# Antibody Fv replacements against an AraC-type domain

The target was an AraC-type arabinose-binding/dimerisation domain-containing protein from an Alphaproteobacteria bacterium.

Target sequence: MERAAFEARVREQGFDEIVERAMPANEVNAMHAHDFDAQILIVAGQMTMRREFGEHVFHTGEICEITAGTLHEERAGPLGATYVAGRRRRIMAAQ

Starting Fv, numbered sequentially along each chain: VH: EVQLQESGPSLVKPSQTLSLTCSVTGDSITSGFWSWIRKFPGNKLEYMGYILYDGSTYYHPSLKSRISITRDTSKNQHYLQLSSVTTEDTATYYCANLFRDYWGEGTLVTVSA VL: DIVLTQSPATLSVTPGDSVSLSCRASQSVSDNLHWYQQKSHESPRLLIKYATTRESGIPSRFSGSGSGTDFTLSINSVETEDFGMYFCQQIKTEDGTFGGGTKLEIK

Folding the sequences together gives this model.
Amino acid sequence: MERAAFEARVREQGFDEIVERAMPANEVNAMHAHDFDAQILIVAGQMTMRREFGEHVFHTGEICEITAGTLHEERAGPLGATYVAGRRRRIMAAQ
Amino acid sequence: EVQLQESGPSLVKPSQTLSLTCSVTGDSITSGFWSWIRKFPGNKLEYMGYILYDGSTYYHPSLKSRISITRDTSKNQHYLQLSSVTTEDTATYYCANLFRDYWGEGTLVTVSA
Amino acid sequence: DIVLTQSPATLSVTPGDSVSLSCRASQSVSDNLHWYQQKSHESPRLLIKYATTRESGIPSRFSGSGSGTDFTLSINSVETEDFGMYFCQQIKTEDGTFGGGTKLEIK
Repeated sequence: MERAAFEARVREQGFDEIVERAMPANEVNAMHAHDFDAQILIVAGQMTMRREFGEHVFHTGEICEITAGTLHEERAGPLGATYVAGRRRRIMAAQ
Repeated sequence: EVQLQESGPSLVKPSQTLSLTCSVTGDSITSGFWSWIRKFPGNKLEYMGYILYDGSTYYHPSLKSRISITRDTSKNQHYLQLSSVTTEDTATYYCANLFRDYWGEGTLVTVSA
Repeated sequence: DIVLTQSPATLSVTPGDSVSLSCRASQSVSDNLHWYQQKSHESPRLLIKYATTRESGIPSRFSGSGSGTDFTLSINSVETEDFGMYFCQQIKTEDGTFGGGTKLEIK
């Protein structure tokens, strides 16, 4: 997906905070959780997402979704990872 | 080689607390997620929750008022407690690390008067 | 709440048959679906992760397909060691919901 189309789409879905990040080769963002939902477009390189149930690799042009409160770890690929993330504050989910 | 082994009473009376121990050898419980899953009669699986390497926990909402998962890192063990049990809690209980697909052998716990 | 419905509940086959097991989610889980096998008197074993990726050491006769709400586990030429229970699990949420299972048994 093209970056401009992604940003427009996620804003329409209520993801009103857009951030860009670059991770150097093999960098690890250790296990953490957010109080917001995120949709993440990989714009260069690749990123591996690890959760309790396993890991999944996202390549350039692919979108990763993480719900608020979900523990996850991100690892950049051997050539790094650049991504654009849309963030949406979590609405209290039904218990 | 990593091994997980469940232990605890095989018979529990209604209204009591079910208590199980998972003993882990070959890996440290201060690394990764350590979870409990149960299989009911009729072959239905239920994910119960986990304890993370830093001691934080997740509990399935249907069990949240009755479940506790704890650990003792010096013994490399984690524990399941399920309070106020009924006959519907009769199941085979597994401890696991789902990320690595490590499972204990399972232990049948029968809840009966 | 995500519900997974597996069908059929029981599948009776002869070794050498090829079969497909269905898992349907009540809402989209994208590719966040795992398949497990559990043989009699054994613990569950992961077969397929993220709908289509075969776990290391799993025979190539096992394959997964689908995305969103409709998923299939295929076993090409069933072997005698394949009889047992098969479960799907959604991993979109931390609830980690399992399907009701399909029993694969000898005809």

All structures and binding changes described here were computed predictions, with no laboratory measurement behind them.

## Trial 1: light N32→Y

Light N32→Y, in CDR-L1, outperformed the starting design in silico. The asparagine had hydrogen-bonded to target R51, whereas the tyrosine packed against target H56 and E65 and hydrogen-bonded to the E65 backbone. Light K92 also gained a salt bridge to E65. A ring with a polar tip appeared to suit these strand residues, offering both a packing surface and a hydrogen bond. This variant became the parent sequence, the best design so far and the basis for the next trial.

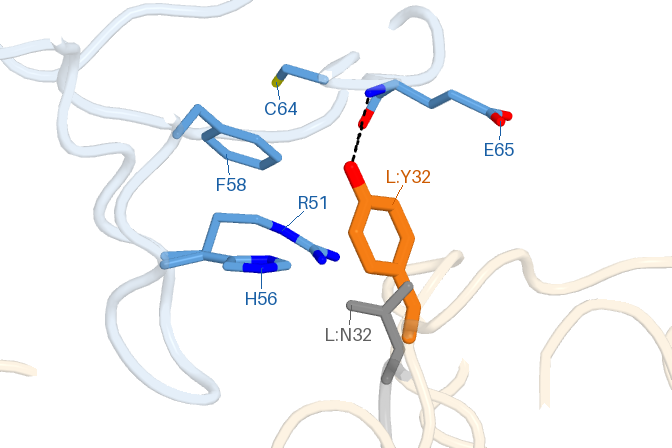
Light N32→Y with target R51, H56 and E65, showing the old side chain in gray, the new one in orange and the target in blue. Each close-up shows one of several predicted models, with close polar atoms joined by dashes; the text goes by what most predictions agree on, which may be fewer bonds.

## Trial 2: light Y32→Q

Light Y32→Q was expected to hurt binding and was not kept. Glutamine returned to the hydrogen bond with target R51 that asparagine had made, giving up the contacts with H56 and E65. An amide evidently could find a partner here, but seemed a poor substitute for the ring.

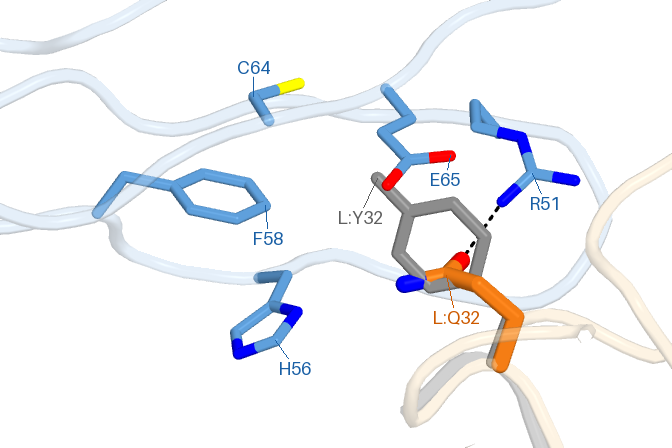
Light Y32→Q near target R51, H56 and E65.

## Trial 3: heavy F33→M and F99→P

Together, heavy F33→M and F99→P underperformed badly in silico, and the complex could not be modelled reliably. In the parent sequence, F33 of CDR-H1 lay against target M31, R51 and E52. F99 of CDR-H3 packed against target R50, G54 and E55 and shared a main-chain hydrogen bond with E52. Both rings were removed, and proline also restricts the backbone and lacks an amide hydrogen. Either replacement could have caused the loss, and neither was retained.

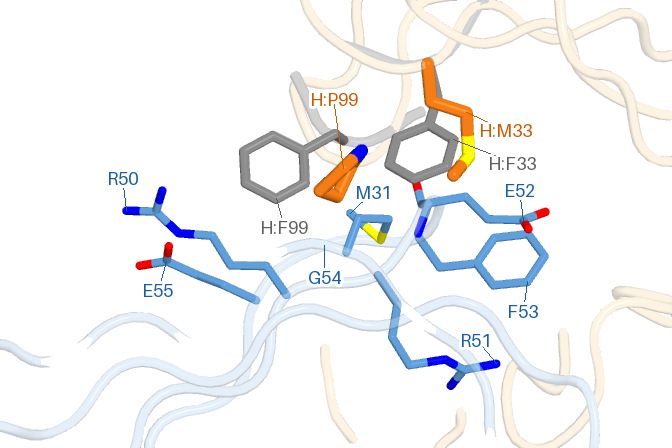
Heavy F33→M and F99→P, overlaid on the parent pose, with target M31 and R50 to E55.

## Trial 4: heavy L98→T

Heavy L98→T, in CDR-H3, was expected to hurt binding severely and was discarded. Leucine had rested against target F53, while the variant had no dependable binding pose. Threonine, being shorter and partly polar, probably could not provide the same hydrophobic cover for that ring.

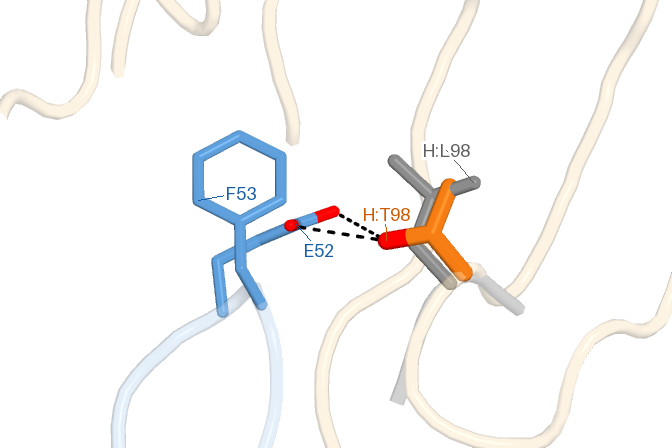
Heavy L98→T beside target E52 and F53.

## Trial 5: heavy L52→Y and light I91→V

The combination of heavy L52→Y and light I91→V outperformed the parent sequence in silico. In CDR-H2, leucine had only grazed target M31 and L71, whereas tyrosine packed against both, plausibly because its larger side chain reached these hydrophobic loop residues. In CDR-L3, valine preserved isoleucine's main-chain hydrogen bond to target R51 and its packing against F53.

Nearby contacts shifted as well. Light H34 exchanged a hydrogen bond to the target F53 backbone for packing on that residue, light Y50 gained a hydrogen bond to the target G54 backbone, and heavy Y47 lost its contacts with target E52. The trial could not apportion the gain between the replacements, and both entered the new parent sequence.

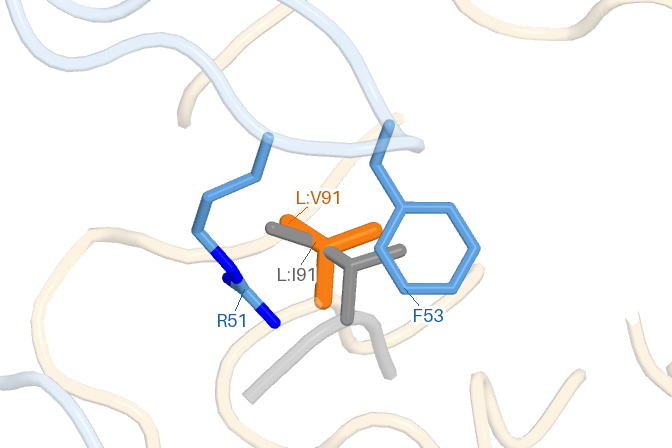
Light I91→V next to target R51 and F53.

## Trial 6: heavy Y52→I

With heavy Y52→I, the design fell far below the parent sequence in silico, so tyrosine was retained. Like the original leucine, isoleucine made only glancing contact with target M31 and L71, and heavy F33 lost its packing against L71 too. Hydrophobicity alone therefore seemed insufficient here without the reach and flat face of a ring.

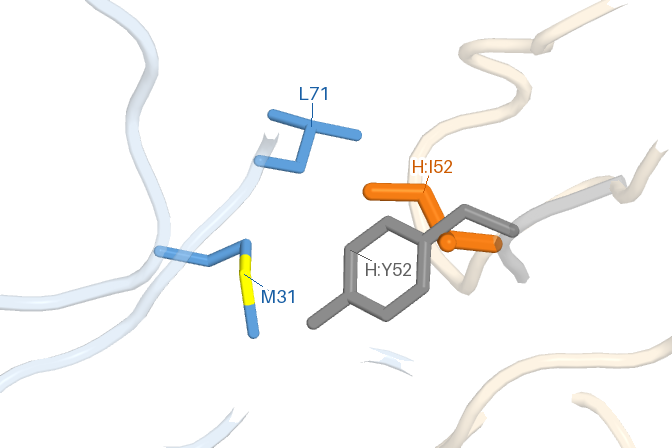
Heavy Y52→I facing target M31 and L71.

## Trial 7: light Y32→L

Light Y32→L underperformed by a wide margin in silico and was rejected. In this parent sequence, tyrosine packed against target H56, F58 and E65 and hydrogen-bonded to the E65 backbone. Leucine merely brushed R51 and H56, and light S30 lost its own hydrogen bond to E65. Leucine apparently offered neither the ring's coverage nor the polar contact available to an amide.

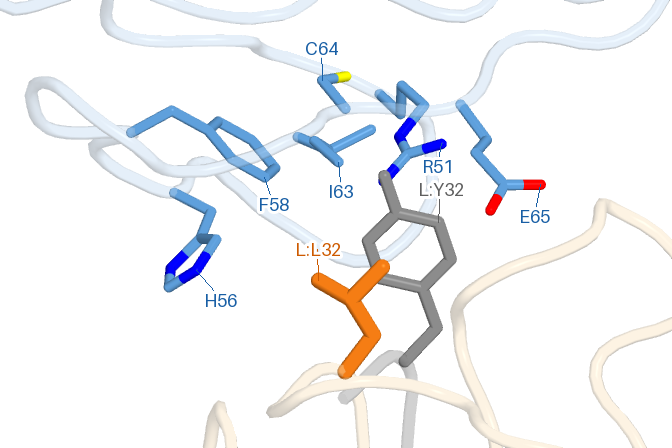
Light Y32→L among target R51, H56, F58 and E65.

## Trial 8: light G96→L

A large loss of binding was expected from light G96→L, in CDR-L3, and it was not adopted. Glycine had been in marginal contact with target F53, and no convincing complex emerged with leucine. The added side chain may have crowded F53, or the loop may have needed a backbone conformation that glycine adopts most easily.

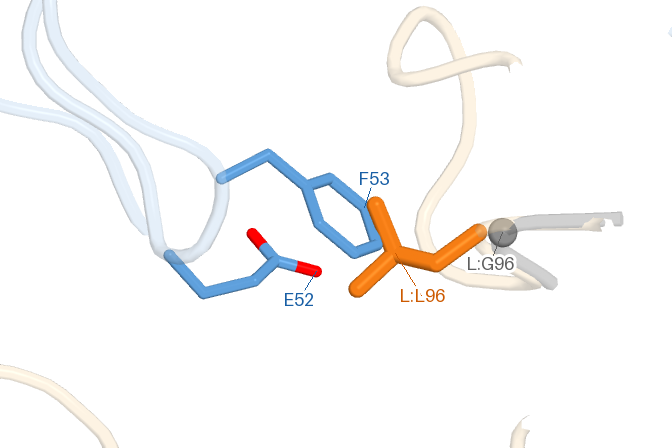
Light G96→L, overlaid on the parent pose, near target E52 and F53.

## Trial 9: light Y32→F

Light Y32→F underperformed in silico, though less severely than leucine had, and tyrosine stayed. Phenylalanine still packed against target H56 and F58 but lost both the packing and the backbone hydrogen bond at E65. A new main-chain hydrogen bond from light K92 to target R51 did not make up the difference. Since only the hydroxyl had been removed, the comparison suggested that the ring served H56 and F58 while the hydroxyl secured E65.

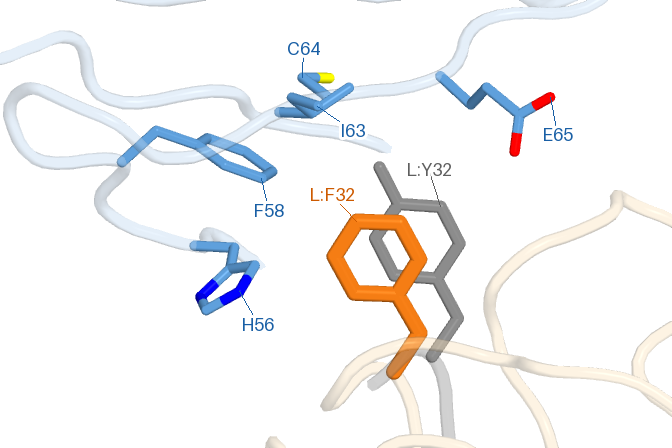
Light Y32→F with target H56, F58 and E65.

## Trial 10: light Y32→I

Light Y32→I was expected to hurt binding greatly and was also set aside. The tyrosine's contacts with target H56, F58 and E65 gave way to a complex too uncertain to interpret. The result agreed with that for leucine, suggesting that a branched aliphatic side chain suited this partly polar surface poorly.

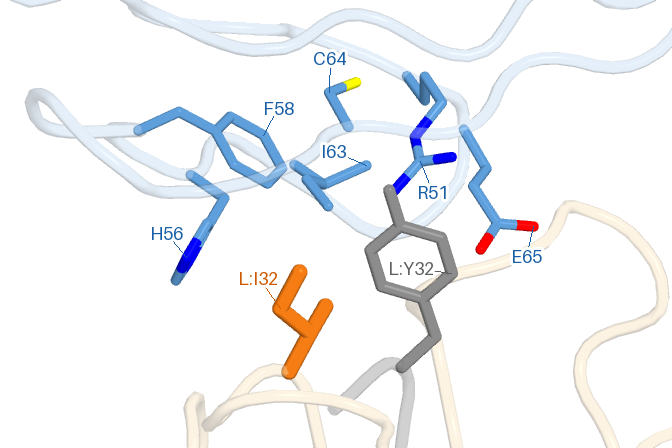
Light Y32→I near target R51, H56, F58 and E65.

## Trial 11: light G96→P

The light G96→P variant underperformed sharply in silico, leaving the parent sequence unchanged. Glycine's faint contact with target F53 could not explain so large an effect, and the variant's pose was unresolved. Proline, like leucine, adds bulk and narrows the available backbone angles, so a need for space or for glycine's flexibility would fit both results.

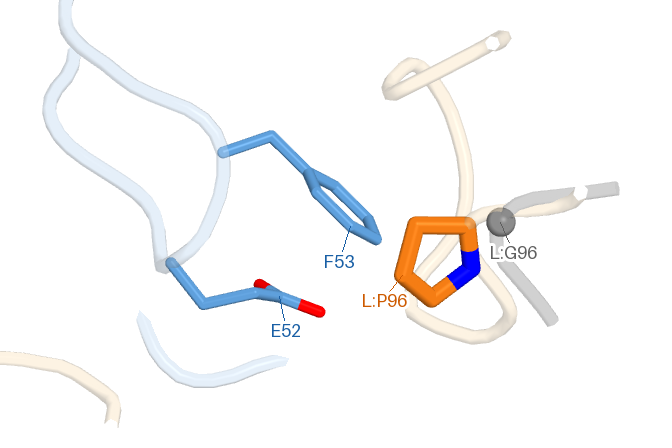
Light G96→P, superimposed on the parent pose, beside target E52 and F53.

## Trial 12: heavy F99→I

Heavy F99→I was expected to hurt binding and was not carried forward. Isoleucine still packed against target R50 and G54 and added R51 and E52, but the E55 contact and the main-chain hydrogen bond to E52 disappeared. Because isoleucine has the same backbone groups as phenylalanine, the lost bond suggested that the ring had helped position CDR-H3 against the target.

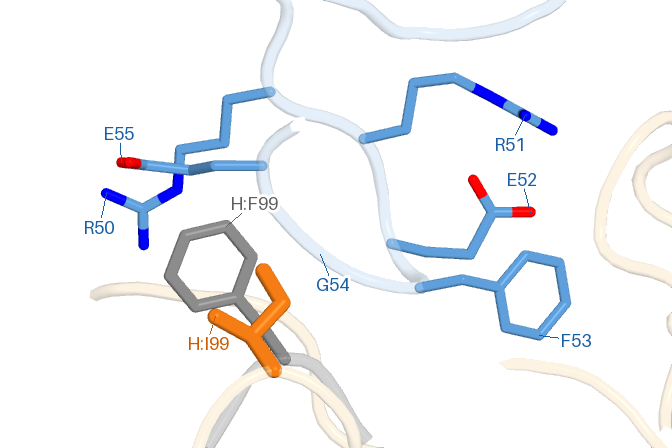
Heavy F99→I alongside target R50 to E55.

## Trial 13: light H34→W

Light H34→W, in CDR-L1, underperformed heavily in silico and was dropped. Histidine had packed against target F53, whereas the tryptophan variant could not be placed on the target with confidence. The larger indole probably did not fit among the side chains already surrounding F53.

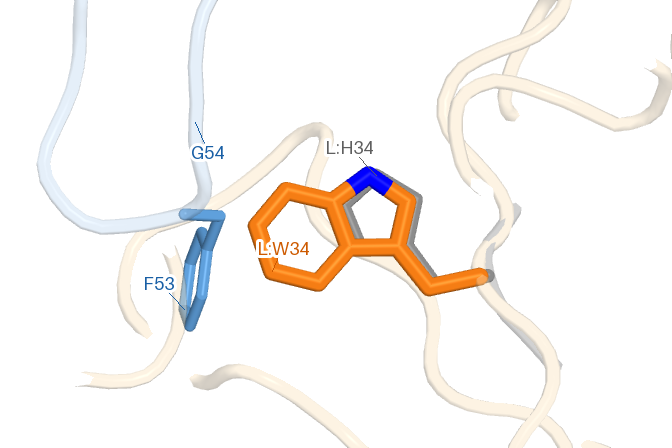
Light H34→W, overlaid on the parent pose, with target F53 and G54.

## Trial 14: light V91→M

Light V91→M was expected to do substantial harm to binding, so valine remained. Valine had packed against target F53 while its backbone hydrogen-bonded to R51, but methionine yielded no reliable pose. Both valine and isoleucine had supported these contacts, which suggested that a compact, β-branched residue fitted better than a long, flexible one.

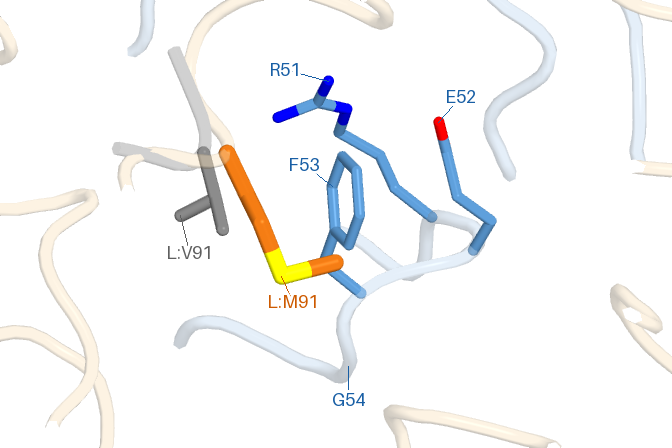
Light V91→M, superimposed on the parent pose, near target R51 to G54.

## Trial 15: heavy F33→Y and light Q27→H

Paired, heavy F33→Y and light Q27→H greatly underperformed in silico, with no trustworthy model of the complex, and neither was kept. Heavy F33 had packed against target M31, R51, E52 and L71, whereas light Q27, in CDR-L1, had no persistent target contact. An added hydroxyl in the close surroundings of F33 was the more obvious suspect, but an indirect effect of the histidine could not be excluded.

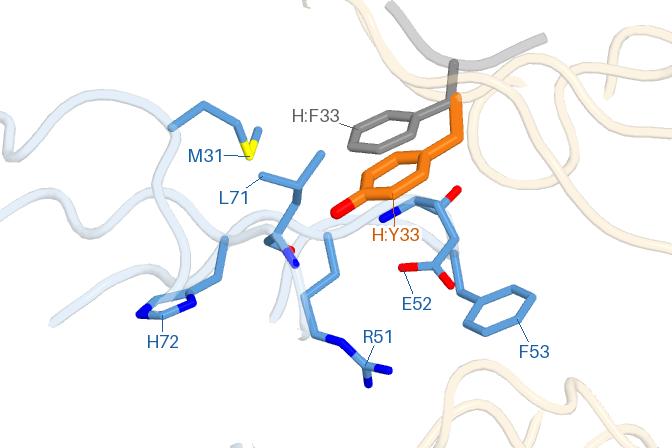
Heavy F33→Y, overlaid on the parent pose, among target M31, R51, E52 and L71.

## Trial 16: heavy L98→H

Heavy L98→H was expected to hurt binding profoundly and was not retained. Where leucine had packed against target F53, histidine left the binding mode uncertain. Threonine and histidine differ in size and shape but both carry polar groups, so the two results pointed to a preference for a nonpolar side chain.

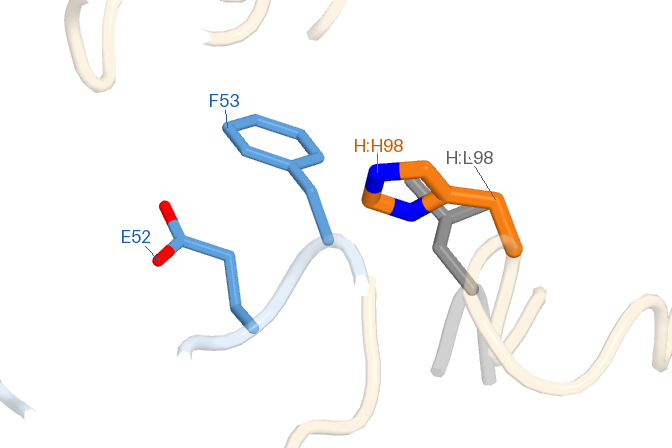
Heavy L98→H, overlaid on the parent pose, next to target E52 and F53.

## Trial 17: heavy Y52→F and light Y50→E

Heavy Y52→F combined with light Y50→E underperformed markedly in silico, gave no credible pose and was rejected. Heavy Y52 had covered target M31 and L71. Light Y50, in CDR-L2, had packed against target E55 and H56 and hydrogen-bonded to the G54 backbone. Glutamate removed that ring and could have been repelled by E55, although the loss of the heavy Y52 hydroxyl might also have contributed.

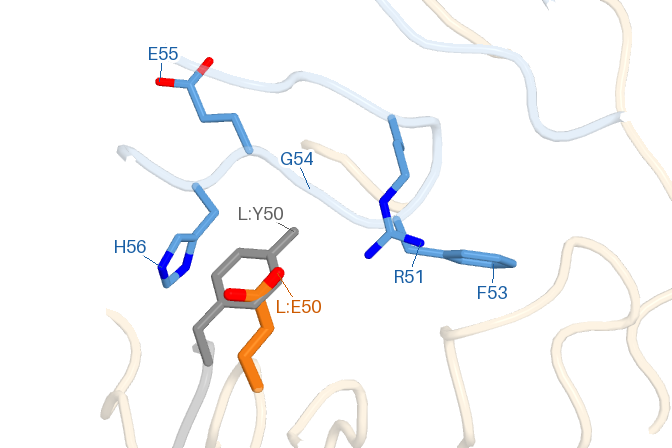
Light Y50→E near target G54, E55 and H56.

## Trial 18: light V91→I and T93→L

Light V91→I with T93→L, both in CDR-L3, performed about as well as the parent sequence in silico and did not displace it. Isoleucine kept the main-chain hydrogen bond to target R51 and the packing against F53. Leucine, like threonine, only skimmed R51 and F53, and additionally brushed T67. Light D31 gained packing against target H56, light H34 reverted from packing on F53 to bonding with its backbone, and light Y50 lost its bond to G54. The tolerance of isoleucine hinted that heavy Y52 had supplied most of the gain in trial 5, though the accompanying leucine left this uncertain.

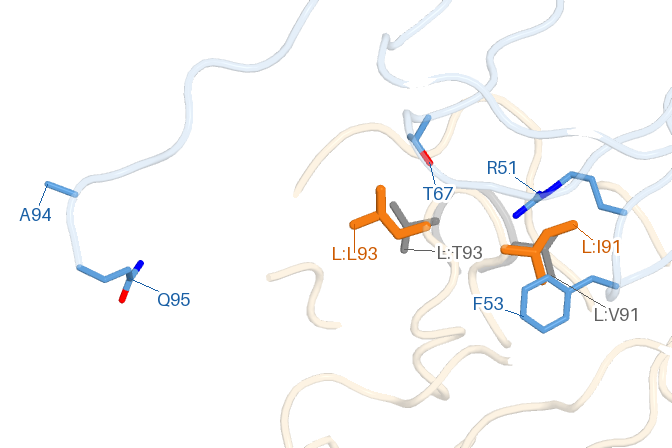
Light V91→I and T93→L with target R51, F53 and T67.

## The resulting design

The best design overall was that of trial 5, carrying heavy L52→Y, light N32→Y and light I91→V. It far outperformed the starting Fv in silico, and its interface was predicted with confidence.

Final sequence: VH: EVQLQESGPSLVKPSQTLSLTCSVTGDSITSGFWSWIRKFPGNKLEYMGYIYYDGSTYYHPSLKSRISITRDTSKNQHYLQLSSVTTEDTATYYCANLFRDYWGEGTLVTVSA VL: DIVLTQSPATLSVTPGDSVSLSCRASQSVSDYLHWYQQKSHESPRLLIKYATTRESGIPSRFSGSGSGTDFTLSINSVETEDFGMYFCQQVKTEDGTFGGGTKLEIK

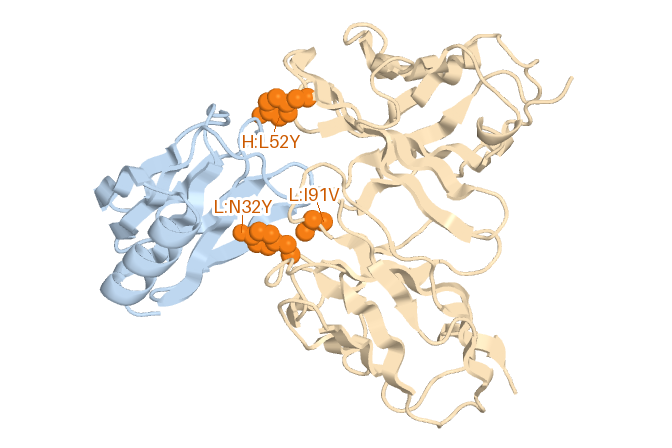
The whole final complex, with the target in pale blue, the binder in pale orange and side chains differing from the start as orange spheres.

## What the predictions favored

The predictions favored a close-fitting enclosure for target F53, formed by heavy Y47 and L98 and light H34, Q89 and V91. This site preferred nonpolar leucine at heavy 98, valine or isoleucine at light 91, and glycine nearby at light 96. Polar residues at heavy 98, tryptophan at light 34, methionine at light 91, and leucine or proline at light 96 were all strongly disfavored.

Around that site, the predictions favored aromatic side chains. Tyrosine at light 32 covered target H56 and F58 and bonded to the E65 backbone, with light S30 and K92 also engaging E65. Tyrosine at heavy 52 reached target M31 and L71, and phenylalanine at heavy 99 lay against R50, G54 and E55 while its backbone bonded to E52. Branched aliphatic residues were worth avoiding at each of these positions, as were amides or loss of the hydroxyl at light 32. Heavy F33 and light Y50 also appeared worth preserving, although they had been altered only in paired replacements.